A nanobody against a KTSC domain-containing protein

The target is a KTSC domain-containing protein from Actinomycetota, and the chain shown may be one domain of it.

Target sequence: MIDVRMVPVASSNLAEVGYEGGNLYVRFRSGGLYVYSGVPPATHAALMGAASKGSYLHRFVKLFHPCRRVG

Starting nanobody, numbered sequentially along the chain: QVQLQESGGGLVQAGGSLRLSCAASGSTFPFELMGWYRQAPGKLRELVAAILVDGRTKYADSVKGRFTISRDNAKNTVYLQMNSLKAEDTAVYYCNAANIPRGNIYDYWGQGTQVTVSS

Co-folded model of the target and the binder:
């Protein structure tokens, strides 16, 4: 059970994003919920300000941070 | 105008070492992301290594333990130390840098430097 605040985002691939304690939570429009660990607060802020959140996630998060599915 | 210039490529015997450098000009601040890609004839360009401005790194599995990426943010320069070179490392190596001004991702590419590893 996830109990972090999830924020809806405007994106073709991402539905919601949450962040707490270095953990970046991403719900995809396909339905999966994933956690990326070790994500700095500045990276979360940059993702939320990105024009294409999917592209940002791919280039600056997925490559550098381990992830796991949690829902 | 951002320009990336690679150097340090050449011909080297298997088991040898090379150090690639890529200096960026036309930017007064460090790039968010810098990295190295390579392309052998008839193959797709593939990631070799990448490094973020804060030092986080990623390596292709095929180069882990042999190659080391580093950067000098003051010089806006990225390096690739390539040790224990193998014939399959032969490729044109391209420098990449990216920034995200105002939320848009801008990528820049060098012209490439040839690395040839002989047996």
């Amino acid at each position: 059970m996830i109990d972090v605040r999830m924020v809806p985002v405007a994106s073709s691939n991402l539905a919601e994003v949450g962040y707490e304690g270095g953990n970046l939570y991403v719900r995809f429009r396909s339905g999966g919920l994933y956690v990326y660990s070790g994500v700095p607060p500045a990276t979360h802020a940059a993702l939320m300000g990105a024009a294409s959140k999917g592209s940002y996630l791919h280039r600056f998060v997925k490559l550098f941070h381990p992830c796991r599915r949690v829902g | 105008q951002v320009q990336l210039q690679e150097s340090g490529g050449g011909l080297v015997q298997a088991g040898g070492s090379l150090r690639l450098s890529c200096a960026a000009s036309g930017s007064t601040f460090p790039f968010e992301l810098m990295g190295w890609y390579r392309q052998a004839p008839g193959k797709l360009r593939e990631l070799v290594a990448a490094i973020l401005v804060d030092g986080r790194t990623k390596y292709a599995d095929s180069v882990k333990g042999r190659f080391t990426i580093s950067r000098d943010n003051a010089k806006n320069t990225v390096y690739l130390q390539m040790n224990s070179l193998k014939a399959e490392d032969t490729a044109v190596y391209y420098c990449n840098a990216a920034n995200i001004p105002r939320g848009n991702i801008y990528d820049y590419w060098g012209q490439g430097t040839q690395v040839t590893v002989s047996s």

The structures and binding outcomes described here are all computed estimates, and only experiments could confirm them.

Mutant 1. Two swaps come together, Lys58Val in CDR2 and Ile105Ser in CDR3. In the starting design, which is the first incumbent, binder Lys58 packs against target Leu63 and Phe64, while binder Ile105 rests on target Ser55, Tyr56 and Phe60. The double mutant is predicted to engage the target less strongly than the incumbent, which stays in place. Neither new side chain is placed reliably, so no new contacts can be read. Serine probably offers too little greasy surface beside two aromatic rings, though the pair doesn't show which swap costs more.

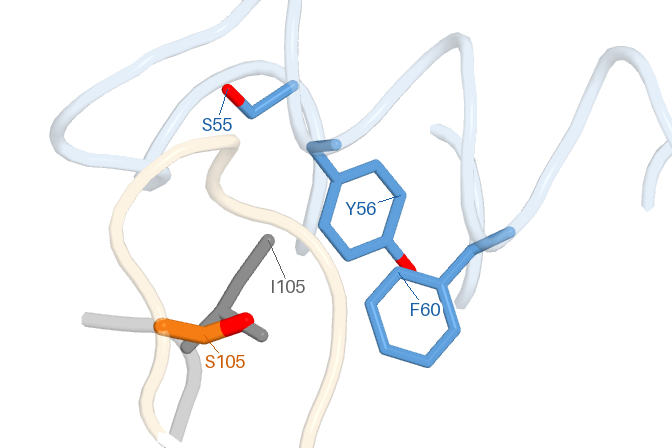
Ile105Ser laid onto the earlier design's pose, with the old side chain in gray, the new one in orange and target Ser55, Tyr56 and Phe60 in blue. These views use one predicted model apiece and draw its polar contacts as dashes; a bond that most other predictions lack is treated as absent in the text.

Mutant 2. The swaps are Arg56Leu in CDR2 and Gly103Trp in CDR3. Binder Arg56 packs on target Pro40 and His65 and hydrogen-bonds to target Thr43 and His65. Binder Gly103 shares a backbone-to-backbone hydrogen bond with target Ala51. With both swaps made, predicted affinity decreases, and the incumbent is kept. The model is unsure where either new residue goes. Leucine can't form the side-chain hydrogen bonds of arginine, and tryptophan is far bulkier than glycine, so either change could plausibly be to blame.

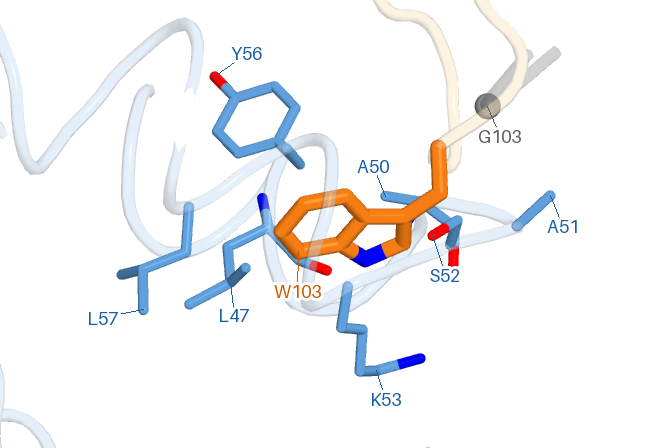
Gly103Trp laid onto the earlier design's pose, near target Ala50, Ala51 and Ser52.

Mutant 3. A single swap, Thr57Ile, changes a CDR2 residue that only grazes target Phe64. The mutant is predicted to be a stronger binder than the incumbent, so Ile57 is carried forward. Yet the contacts hardly explain it: Ile57 also just grazes Phe64, and binder Arg56 no longer packs on target His65. A greasier side chain near an aromatic ring may help, but that is only an inference.

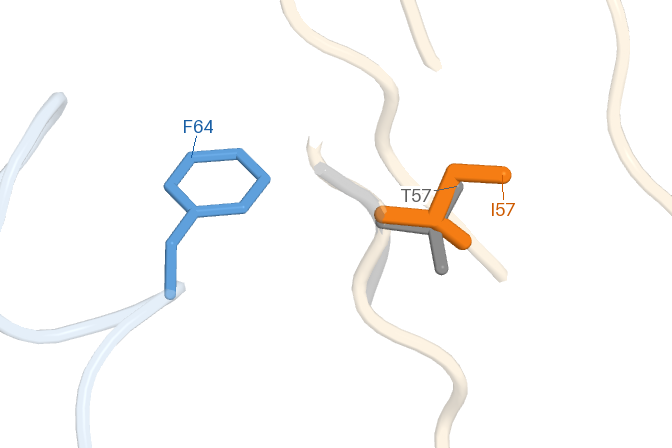
Thr57Ile beside target Phe64.

Mutant 4. Here Leu33Thr in CDR1 joins Ile57Tyr in CDR2. Binder Leu33 packs on target Phe60 and Phe64, and binder Ile57 lies at the edge of Phe64. On the computed record, this pair falls far below the incumbent, which remains unchanged. No trustworthy position emerges for either new side chain. Threonine is smaller and more polar than leucine, which probably suits two phenylalanines poorly, but the tyrosine may share the blame.

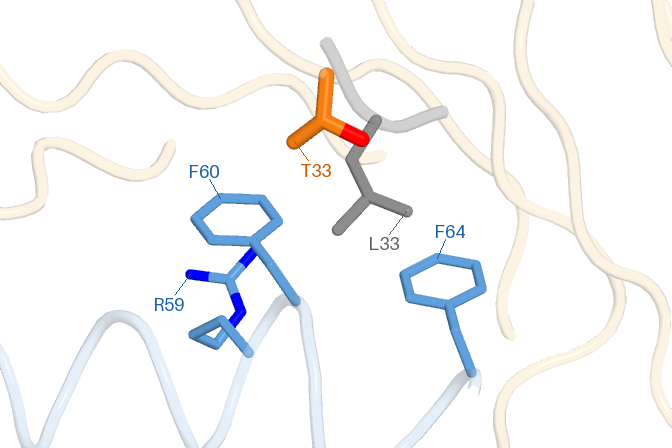
Leu33Thr near target Arg59, Phe60 and Phe64.

Mutant 5. Two CDR3 swaps are made, Ala98Val and Gly103Ser. Binder Ala98 makes slight contact with target Arg59 and Phe60, and Gly103 holds its backbone hydrogen bond to target Ala51. The predicted affinity class is unaltered, and the incumbent stays. Val98 touches its neighbors as lightly as alanine did. Ser103 keeps the Ala51 bond, packs on target Ala50, and adds a side-chain hydrogen bond to the backbone of target Gly49. Elsewhere, binder Asn96 loses its hydrogen bond to Arg59 and binder Ile100 its packing on Tyr56, so gains and losses may offset each other.

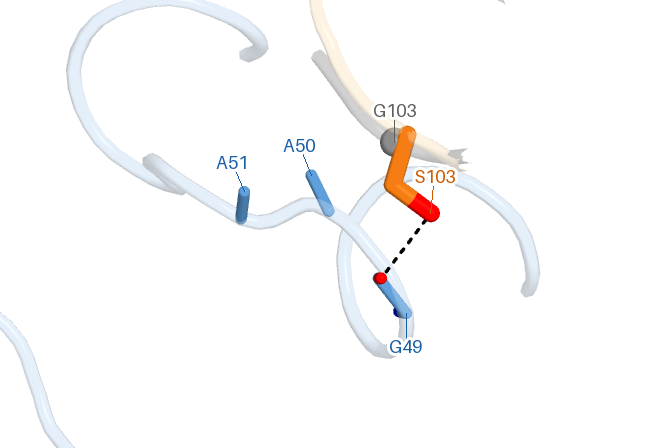
Gly103Ser near target Gly49, Ala50 and Ala51.

Mutant 6. The swaps are Glu32Val in CDR1 and Ala98Trp in CDR3. Binder Glu32 packs on target Phe60, and Ala98 brushes Arg59 and Phe60. This mutant is predicted to engage the target much less strongly than the incumbent, which is retained. The predicted pose is too uncertain to show what the new residues touch. Valine removes a negative charge and tryptophan adds a great deal of bulk; either could be the cause, and the pair can't separate them.

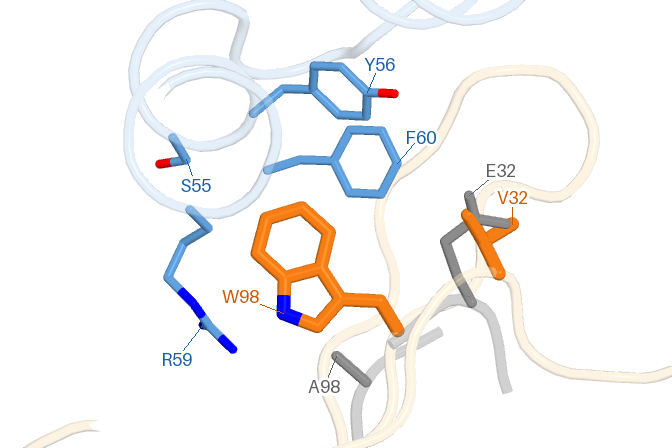
Ala98Trp and Glu32Val around target Ser55, Tyr56, Arg59 and Phe60.

Mutant 7. Lys58Arg is tried alone in CDR2, where binder Lys58 packs on target Leu63 and Phe64. Predicted affinity holds, and the incumbent keeps its lysine. Arg58 preserves both packing contacts and adds a side-chain hydrogen bond to the backbone of Leu63. Since both residues are long and positively charged, they probably do much the same job, and the extra bond brings no visible gain.

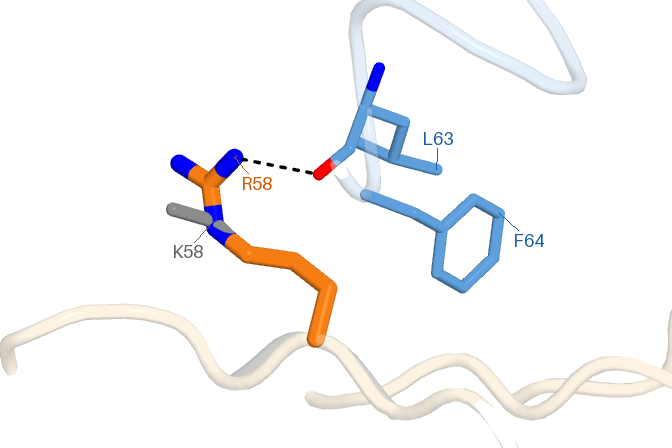
Lys58Arg against target Leu63 and Phe64.

Mutant 8. Asn104Val is a single swap in CDR3, at a residue that makes only glancing contact with target Ala51. The mutant is expected to be a stronger binder than the incumbent, and Val104 is carried forward. Its contact with Ala51 is just as slight as before, so the listed contacts don't account for the gain. Replacing a polar side chain with a greasy one next to alanine is a possible reason.

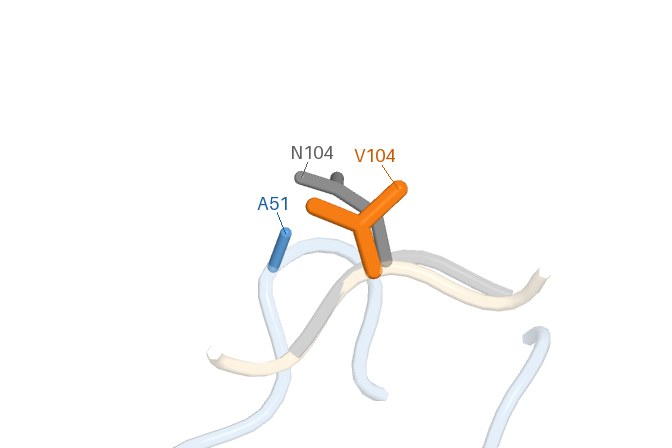
Asn104Val beside target Ala51.

Mutant 9. Phe31Ile in CDR1 is paired with Ile100Val in CDR3. Binder Phe31 has no lasting contact with the target, while binder Ile100 packs on target Tyr56. By the computed ranking, the pair outperforms the incumbent, and both swaps are carried forward. Ile31 still makes no lasting contact, whereas Val100 packs on both Tyr56 and Phe60. The slimmer valine may fit better between these rings, but the contribution of position 31 is not isolated.

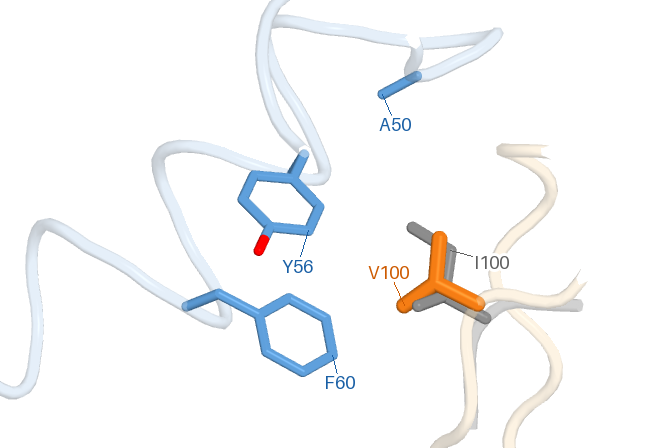
Ile100Val near target Ala50, Tyr56 and Phe60.

Mutant 10. Lys58Arg returns on the new incumbent, now with Asp107Glu in CDR3. Binder Lys58 packs on target Leu63 and Phe64, and binder Asp107 forms a salt bridge with target Arg59. The predicted affinity class is unaltered, so neither swap is kept. Arg58 again packs on both residues and hydrogen-bonds to the backbone of Leu63, and Glu107 maintains the salt bridge. Each swap preserves its charge, which probably explains the even result.

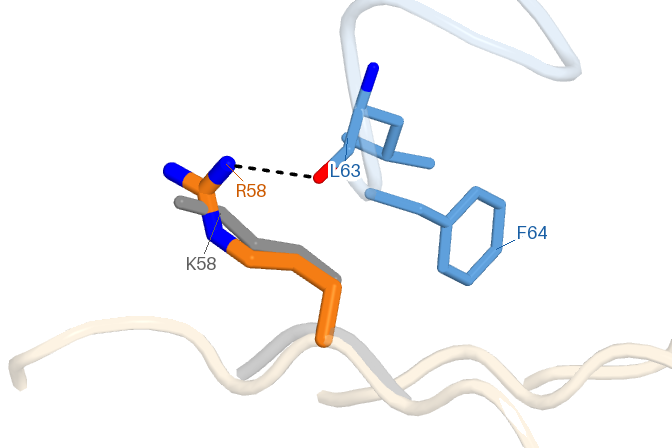
Lys58Arg, from the pair with Asp107Glu, against target Leu63 and Phe64.

Mutant 11. Lys58Arg is now tested by itself on the same incumbent, where Lys58 has the same two packing partners, target Leu63 and Phe64. The mutant is predicted to engage the target as strongly as the incumbent, which stays. Arg58 repeats its packing and its hydrogen bond to the Leu63 backbone. This patch seems to accept either long, positive side chain.

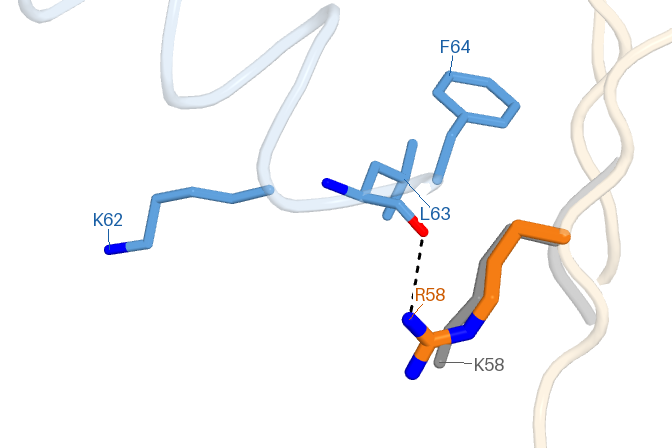
Lys58Arg near target Lys62, Leu63 and Phe64.

Mutant 12. Two tryptophans go in, Ile57Trp in CDR2 and Asp107Trp in CDR3. Binder Ile57 grazes target Phe64, and Asp107 holds the salt bridge to target Arg59. Predicted affinity drops sharply, and the incumbent stands. Trp57 still only grazes Phe64. Trp107 packs on Arg59 but can't form a salt bridge, and binder Asn96 loses its hydrogen bond to the same arginine. Losing the negative charge opposite Arg59 is a likely reason, though Trp57 may contribute.

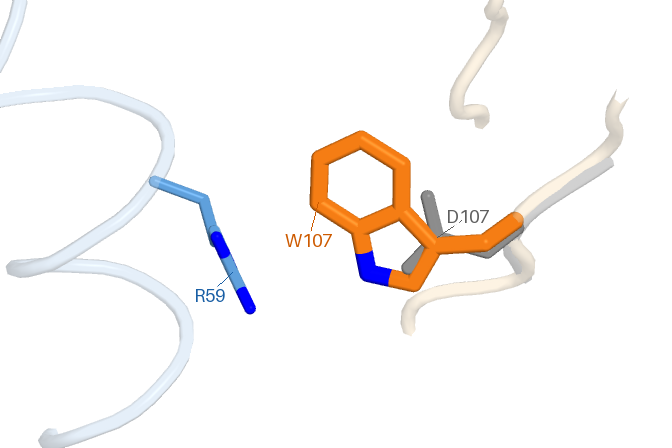
Asp107Trp against target Arg59.

Mutant 13. Glu32Asn in CDR1 comes with Ala98Leu in CDR3. Binder Glu32 packs on target Phe60, and Ala98 lightly touches Arg59 and Phe60. The mutant is predicted to be a far weaker binder than the incumbent, which is unchanged. Neither new residue can be positioned with confidence. Asparagine, like the valine tried earlier, lacks glutamate's negative charge, which may matter here, but position 98 changes both times.

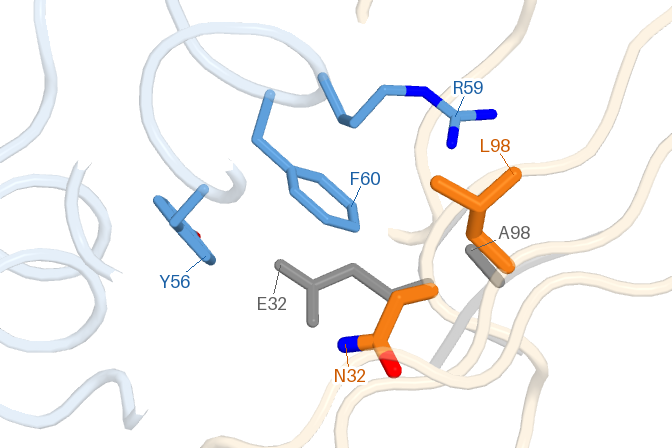
Ala98Leu and Glu32Asn around target Tyr56, Arg59 and Phe60.

Mutant 14. Ile105Asn stands alone in CDR3, where binder Ile105 packs on target Ser55, Tyr56 and Phe60. In the computed comparison, it underperforms the incumbent by a wide margin, and Ile105 stays. Asn105 makes only faint contact with Ser55 and Arg59, and the packing on both rings is gone. A polar side chain is probably a poor match for this aromatic surface.

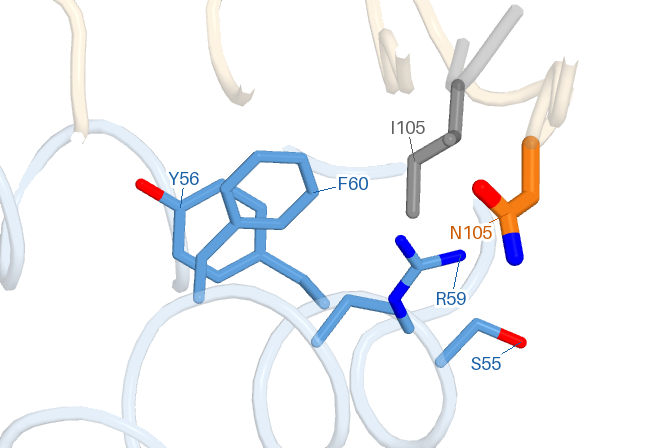
Ile105Asn near target Ser55, Tyr56, Arg59 and Phe60.

Mutant 15. Asp54Glu in CDR2 is combined with Ala98Asp in CDR3. Binder Asp54 scarcely reaches target Pro40, and Ala98 touches Arg59 and Phe60 lightly. The predicted affinity class is badly compromised, and the incumbent remains. Asp98 gains a salt bridge with Arg59, but Glu54 has no lasting contact, and binder Arg56 loses its packing on Pro40 and its hydrogen bonds to Thr43 and His65. The new salt bridge apparently doesn't make up for the losses around Arg56.

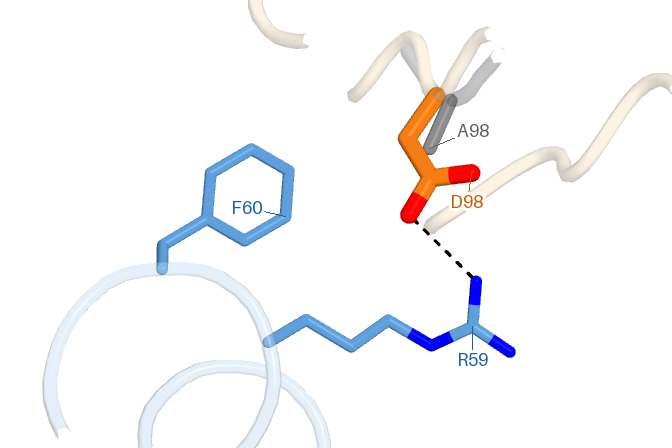
Ala98Asp near target Arg59 and Phe60.

Mutant 16. Two CDR3 swaps are paired, Ala98Leu and Asp107Glu. Binder Ala98 has its slight contact with target Arg59 and Phe60, and Asp107 its salt bridge with Arg59. This mutant is predicted to engage the target more strongly than the incumbent, so both swaps are carried forward. Leu98 packs properly on Arg59 and Phe60, and Glu107 keeps the salt bridge, although Asn96 loses its hydrogen bond to Arg59. The larger greasy surface of leucine is the likelier source of the gain, since Asp107Glu made no visible difference alongside Lys58Arg.

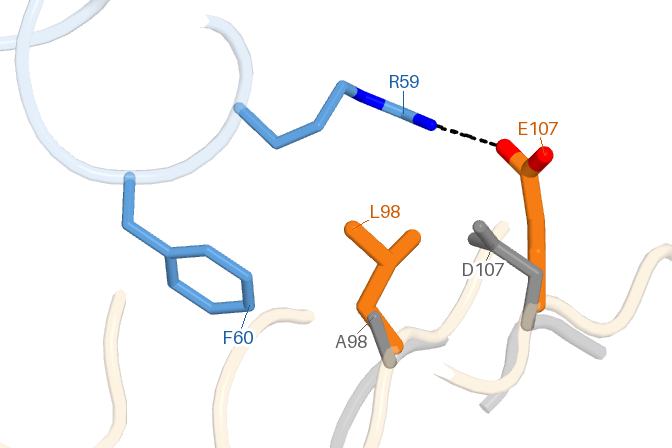
Ala98Leu and Asp107Glu around target Arg59 and Phe60.

Mutant 17. Asp54Gly is a single CDR2 swap at the residue that scarcely reaches target Pro40. Predicted affinity decreases, and Asp54 is retained. Gly54 has no lasting contact. Binder Arg56 now packs on target Phe64 and His65, but gives up Pro40 and its hydrogen bonds to Thr43 and His65. Asp54 may therefore matter mainly through its effect on Arg56.

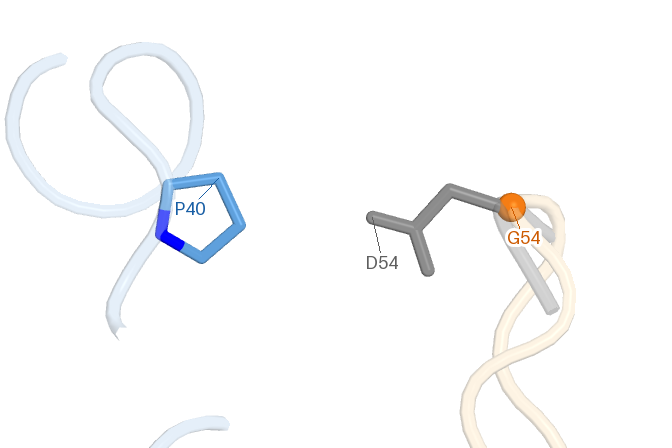
Asp54Gly near target Pro40.

Mutant 18. Ile105Tyr revisits the CDR3 residue that packs on target Ser55, Tyr56 and Phe60. The mutant is predicted to be a weaker binder than the incumbent, which keeps Ile105. Tyr105 packs on Ser55 and Tyr56 and adds side-chain hydrogen bonds to the backbones of Ser52 and Tyr56. Binder Asn96 also regains its bond to Arg59. However, position 105 no longer packs on Phe60, and neither does binder Glu32. The added polar contacts probably don't repay that loss.

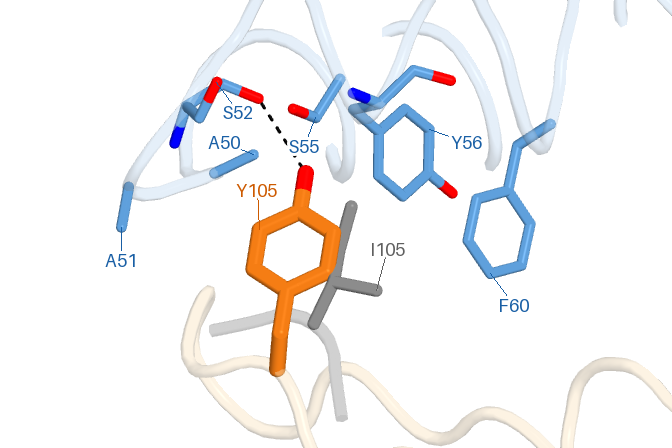
Ile105Tyr near target Ser52, Ser55, Tyr56 and Phe60.

The best design overall is therefore the incumbent from mutant 16, carrying Phe31Ile, Thr57Ile, Ala98Leu, Ile100Val, Asn104Val and Asp107Glu. It is predicted to bind far more strongly than the starting nanobody.

Final nanobody sequence: QVQLQESGGGLVQAGGSLRLSCAASGSTFPIELMGWYRQAPGKLRELVAAILVDGRIKYADSVKGRFTISRDNAKNTVYLQMNSLKAEDTAVYYCNALNVPRGVIYEYWGQGTQVTVSS

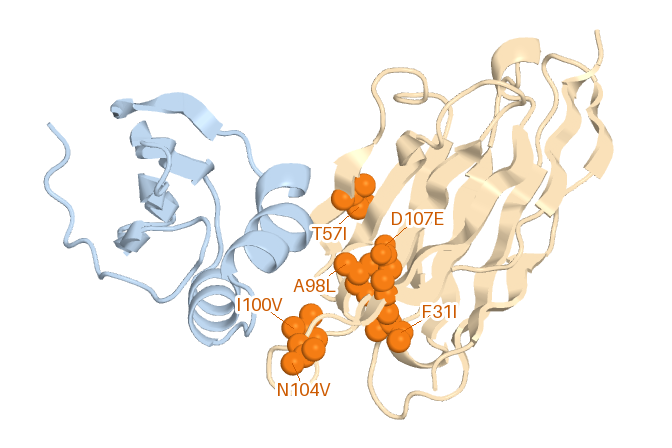
The whole final complex, with the target in pale blue, the binder in pale orange and the side chains that differ from the start as orange spheres.

What this target wants from a binder

The predictions favor a greasy center with charged residues around it. Binder position 105 gives the clearest lesson: isoleucine suits target Ser55, Tyr56 and Phe60, while asparagine and tyrosine each weaken predicted binding on their own. Valine at 100 and leucine at 98 extend this surface, though both arrived in pairs. Leucine at 33 also looks worth keeping against Phe60 and Phe64, as its only replacement, threonine, came in a much weaker pair.

Around this center, charge matters. Position 107 appears to need an acid facing target Arg59, and aspartate or glutamate will do. Position 58 accepts lysine or arginine equally. Arginine at 56 reaches Thr43 and His65, and aspartate at 54 seems to support it. Glutamate at 32 is best left alone, although both of its replacements were tested alongside changes at 98.

Isoleucine at 57 and valine at 104 each help in isolation, for reasons the contacts don't reveal. At 103, a small residue is the safer choice: serine is tolerated, while tryptophan appears only in a weaker pair. The things to avoid are polar side chains against the aromatic rings, the loss of charge opposite Arg59, and new hydrogen bonds or salt bridges bought at the expense of existing packing or of Arg56's contacts.